Q: The target is a bacterial BFD-like [2Fe-2S]-binding domain-containing protein: MSPDDELCLCFHVTMRKVQNFCRIEKPRRASQLSECGGAGTGCGWCRPFLQRIFENQQRSEAEELPSAEEYQASRTVYIRDKKSRKEGDS

The starting design is an 87-residue minibinder: SRIRRRIYRTAKVIISHILYKARENGSPEIVREARRIFRLLRRNLNDARRMRRYLRRLLRLLHRLMREIGDDDGFDEWVEDMVRDVQ

How does it sit?

A: Mainly on helices 1 and 4. In helix 1, binder Tyr20 lies against target Cys10, Gly42 and Cys43. In helix 4, binder Trp78 nestles between target helices, while binder Asp81 and Asp85 pair with target Arg29. All structures and outcomes here are computed rather than measured, and real binding may differ.

Q: Binder Arg6 forms a salt bridge with target Glu35. Is p.Arg6Lys a neutral change as far as binding goes?

A: Yes, it is predicted to be neutral. Lysine keeps the charge and the bridge. Only improvements are carried forward, so the start remains the current lead.

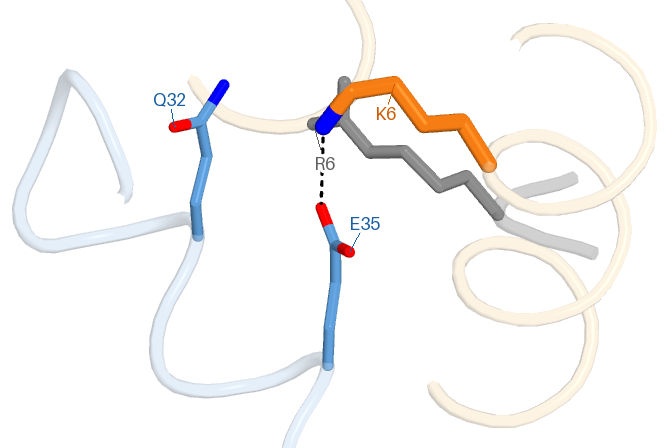
The p.Arg6Lys site beside target Gln32 and Glu35, with the old side chain gray, the new one orange and target residues blue. Throughout, dashed lines are the polar contacts of just the one model drawn; a bond that most other predictions lack is treated as absent in the text.

Q: Binder Trp78 touches target Ala30, Ser31, Arg47 and Leu50 and hydrogen-bonds to Ser34. Should p.Trp78Leu be considered a gain-of-binding variant?

A: No, it loses predicted binding. Leucine reaches only target Ser31, probably being too small for the site, and its side chain cannot hydrogen-bond.

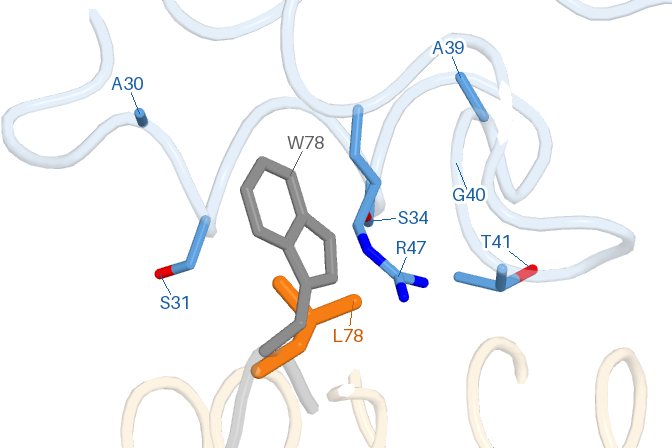
The p.Trp78Leu site with target Ala30, Ser31, Ser34 and Arg47.

Q: Binder Val13 rests against target Ser34 and Thr41. What's p.Val13Leu likely to do to binding?

A: Likely nothing, as modelled. Leucine touches the same residues, so either aliphatic side chain seems to fit.

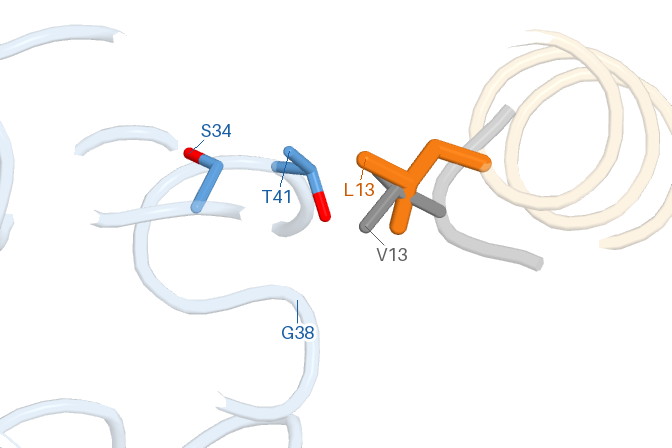
The p.Val13Leu site with target Ser34, Gly38 and Thr41.

Q: Binder Glu80, in helix 4, has no lasting target contact. Would p.Glu80Ser help or hurt the interaction?

A: It is predicted to help, and becomes the current lead. Serine makes no lasting contact either, but binder Arg9 gains a salt bridge to target Glu35, and binder Asp81 a backbone hydrogen bond with target Arg29. The benefit is presumably indirect.

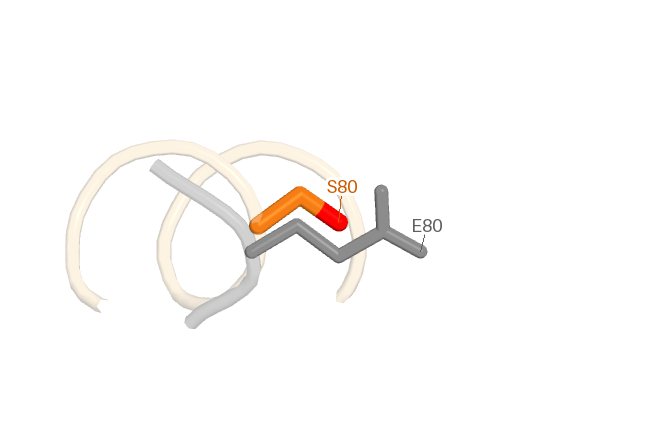
The p.Glu80Ser site, with no target residue near enough to draw.

Q: Binder Asp85 pairs with target Arg29. Explain what p.Asp85Glu does to binding.

A: It enhances predicted binding and joins the current lead. The salt bridge persists while packing shifts elsewhere, with binder Asp81 settling against target Arg29. The contacts offer no clear cause.

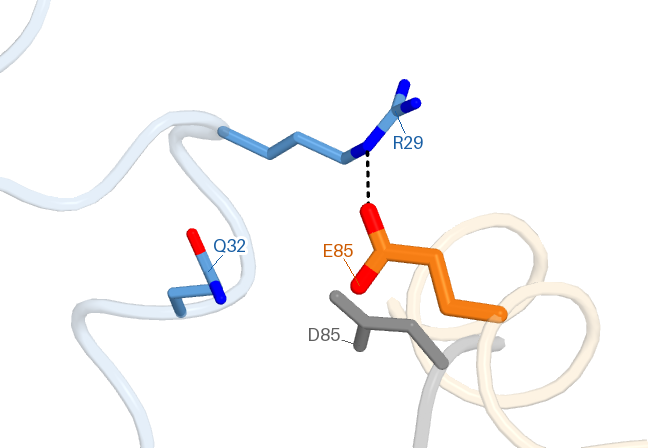
The p.Asp85Glu site with target Arg29 and Gln32.

Q: Binder Arg6 pairs with target Glu35, binder loop residue Asp73 with target Arg47, and binder Trp78 fills its interhelical site. For p.Arg6Asn + p.Asp73Glu + p.Trp78Tyr, which way does binding move, if at all?

A: Sharply downward in the prediction, with no reliable placement of the binder. Losing tryptophan is a plausible cause, given the leucine result, but this round cannot separate the mutations.

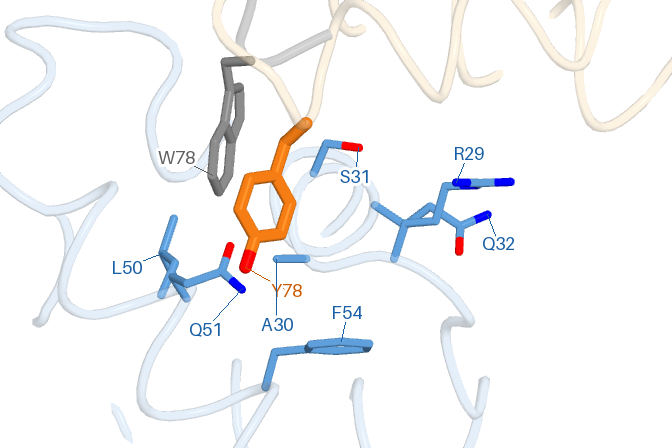
The p.Trp78Tyr site, overlaid on the earlier pose, with target Ala30, Ser31 and Leu50.

Q: Binder Asn25, in helix 1, hydrogen-bonds to target Lys86. Is p.Asn25Tyr neutral for binding?

A: Yes, as modelled. Tyrosine finds no stable partner, suggesting that the hydrogen bond is dispensable.

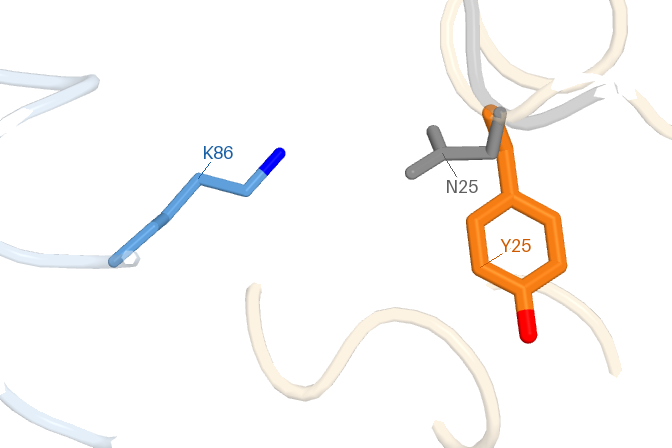
The p.Asn25Tyr site with target Lys86.

Q: Binder Glu85 bridges to target Arg29. Does p.Glu85Tyr count as a gain-of-binding variant?

A: No, predicted binding stays about level. Tyrosine only grazes target Arg29, so this salt bridge appears inessential here.

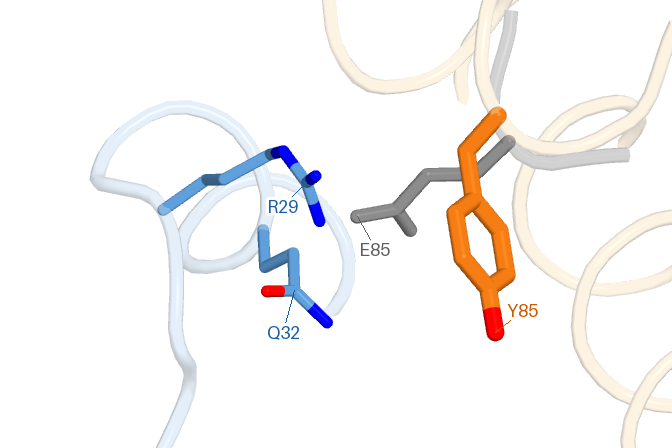
The p.Glu85Tyr site with target Arg29 and Gln32.

Q: Binder Arg53, in helix 3, has no regular partner on the target. What's p.Arg53Glu likely to do?

A: Little is expected to change. Glutamate also stays out of the interface, which probably explains why reversing the charge is tolerated.

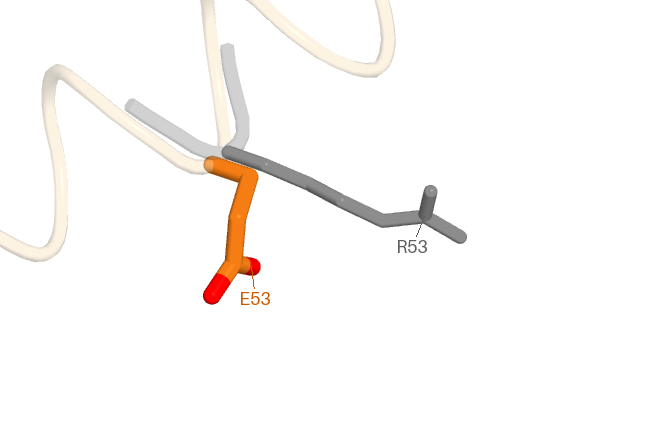
The p.Arg53Glu site, with no target residue in drawing range.

Q: Binder Tyr20 covers target Cys10, Phe11, Gly42 and Cys43, binder Phe75 meets target Thr41 and Arg47, and binder Glu85 pairs with target Arg29. Would p.Tyr20Trp + p.Phe75Gln + p.Glu85Tyr help or hurt?

A: It is predicted to hurt badly, leaving no dependable pose. Since p.Glu85Tyr alone is neutral, suspicion falls on the larger ring at 20, the lost ring at 75, or both.

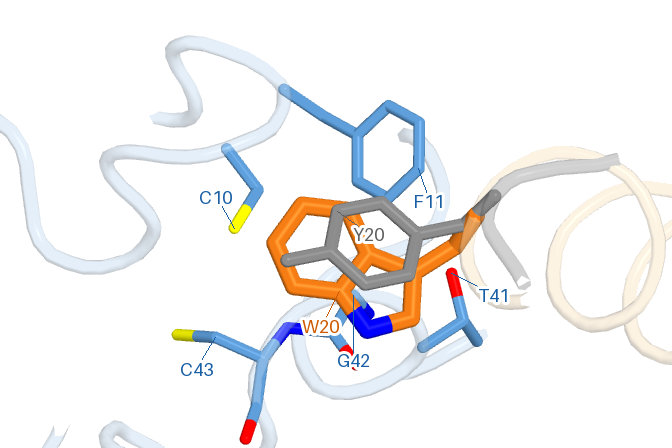
The p.Tyr20Trp site, overlaid on the earlier pose, with target Cys10, Phe11, Gly42 and Cys43.

Q: Binder Ser80 lacks a lasting contact, binder Asp81 pairs with target Arg29, and binder Met82 touches target Ser31 and Gln32. Explain what p.Ser80Glu + p.Asp81Gly + p.Met82Phe does.

A: It impairs computed binding. Glycine hardly reaches target Arg29, and phenylalanine lies against target Gln32 and Glu35. Undoing the helpful mutation at 80 may contribute, but each change's share is unknown.

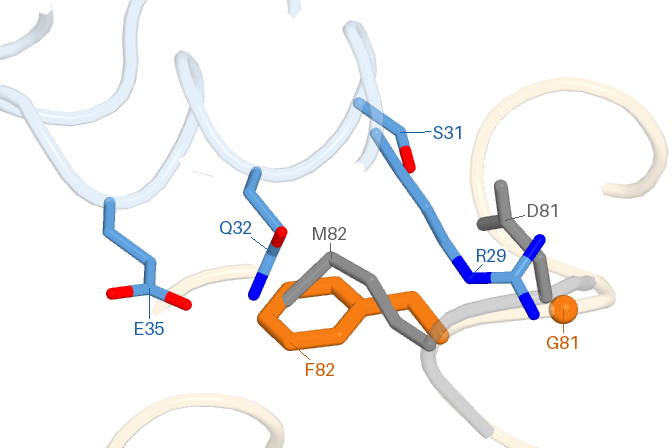
The p.Asp81Gly + p.Met82Phe sites with target Arg29, Ser31, Gln32 and Glu35.

Q: Binder Ser16, in helix 1, touches target Thr41. For p.Ser16Arg, what is the direction of any change in binding?

A: No directional change is predicted. Arginine touches target Gly37, Gly38 and Thr41 and hydrogen-bonds to the Gly37 backbone. The cost of ordering a long, flexible side chain may offset these contacts.

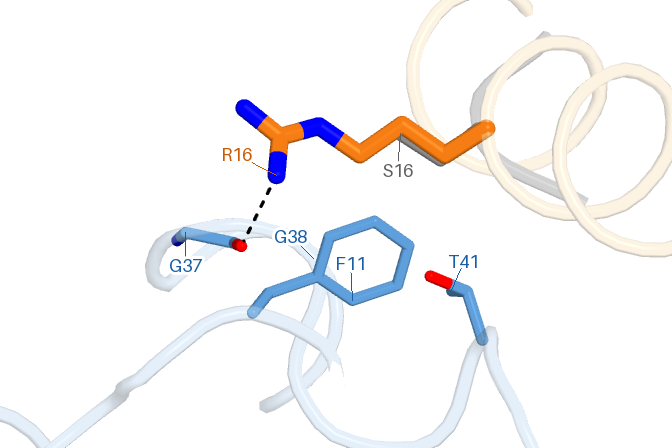
The p.Ser16Arg site with target Phe11, Gly37, Gly38 and Thr41.

Q: Binder Tyr20 spans the target loops bearing Cys10 and Cys43. Is p.Tyr20Asn a neutral change?

A: No, it is predicted to be highly detrimental. Asparagine retains only target Phe11, and a small polar group probably cannot replace the ring's broad packing surface.

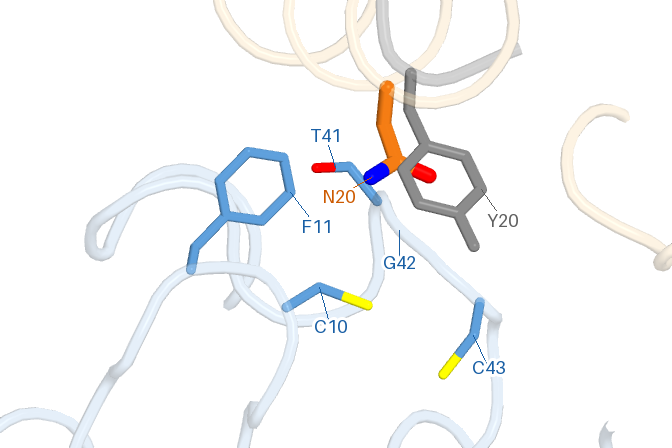
The p.Tyr20Asn site with target Cys10, Phe11, Gly42 and Cys43.

Q: Binder Asp81 lies against target Arg29 in a salt bridge. Should p.Asp81Tyr be considered a gain-of-binding variant?

A: No, modelled binding falls steeply. Tyrosine still touches target Arg29, but binder positions 81 and 85 both lose their bridges to it, and binder Met82 leaves target Ser31. The bulky ring may disturb the whole patch.

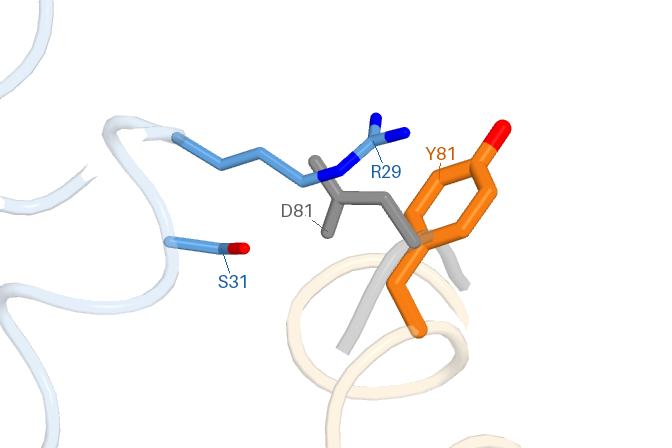
The p.Asp81Tyr site with target Arg29 and Ser31.

Q: Binder Lys12, in helix 1, has no stable target contact, while binder Asp81 and Glu85 pair with target Arg29. What's p.Lys12Phe + p.Asp81Gly + p.Glu85Asp likely to do?

A: Likely enhance binding, by the prediction, and it becomes the current lead. Phenylalanine settles on target Glu35 and Gly37, glycine just brushes target Arg29, and aspartate keeps its bridge. Binder Asp72 now meets target Lys82, and binder Ile69 and Trp78 gain backbone hydrogen bonds with target Lys86 and Ser31, respectively. The added contacts may outweigh the lost bridge at 81, though no single mutation can be credited.

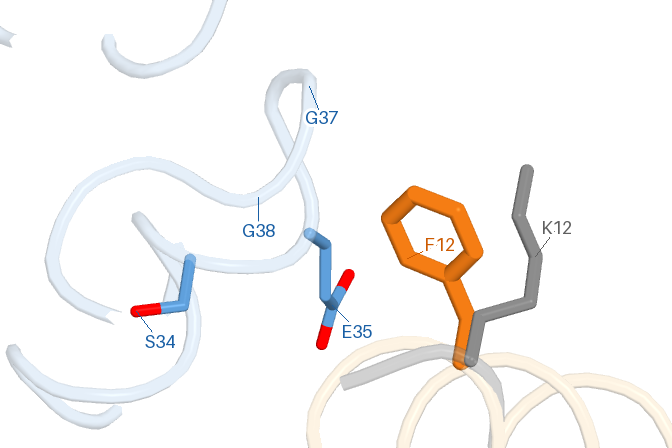
The p.Lys12Phe site with target Ser34, Glu35, Gly37 and Gly38.

Q: Binder Phe38, in helix 2, sits outside the interface, binder Met82 touches target Ser31, Gln32 and Glu35, and binder Asp85 pairs with target Arg29. Would p.Phe38Tyr + p.Met82Asn + p.Asp85Glu help or hurt?

A: Hurt greatly, in the prediction, and no trustworthy pose emerges. Glutamate at 85 is favorable in an earlier round, so lost methionine packing or a disturbed binder fold seems likelier.

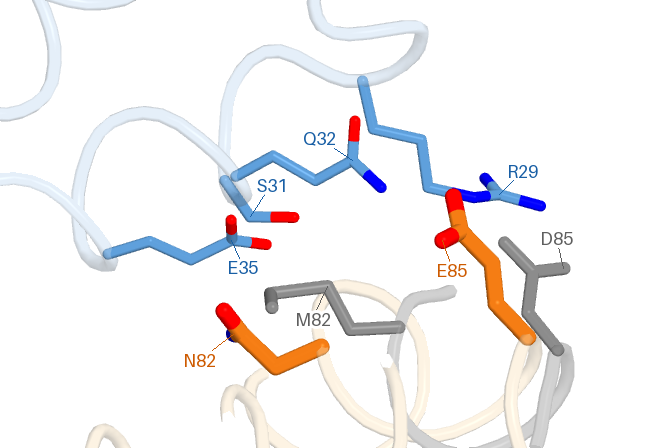
The p.Met82Asn + p.Asp85Glu sites, overlaid on the earlier pose, with target Arg29, Ser31, Gln32 and Glu35.

Q: Binder Asp72, in a loop, leans on target Lys82. Explain what p.Asp72Gln does to binding.

A: It severely impairs predicted binding. Glutamine holds no contact, and the binder shifts: its Arg9 trades target Glu35 for Phe21, and its Phe12 leaves target Glu35 and Gly37. A negative charge near the lysine may help position the binder.

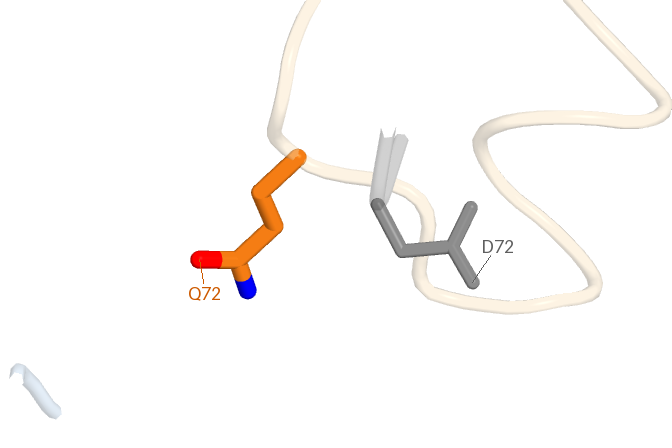
The p.Asp72Gln site, with the old binder overlaid on the new pose and no target residue near enough to draw.

Q: Which design is best overall?

A: The one carrying p.Lys12Phe + p.Glu80Ser + p.Asp81Gly, with position 85 back at aspartate. It is predicted to bind far better than the start, with a confidently modelled interface.

Its sequence is: SRIRRRIYRTAFVIISHILYKARENGSPEIVREARRIFRLLRRNLNDARRMRRYLRRLLRLLHRLMREIGDDDGFDEWVSGMVRDVQ

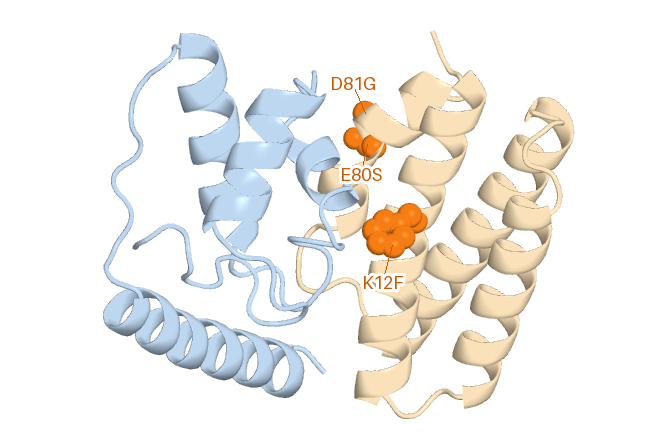
The whole final complex, target pale blue and binder pale orange, with side chains that differ from the start as orange spheres.

Q: What does this target want from a binder?

A: The predictions favor two aromatic anchors: binder Tyr20 on the target's cysteine-bearing loops, and binder Trp78 between its helices, hydrogen-bonded to target Ser34. They also favor aspartate at binder position 72, beside target Lys82.

Binder Phe12, Phe75 and Met82 supply hydrophobic packing, and binder Asp73 pairs with target Arg47, although these positions change only in combinations. Elsewhere on the binder, serine is preferred to glutamate at 80, aspartate or glycine can serve at 81, and an acid at 85 complements target Arg29 without appearing essential.

The predictions argue against shrinking either anchor, putting a bulky ring at 81 or swapping the acid at 72 for glutamine. Extra contacts alone, as with arginine at 16, need not improve predicted binding.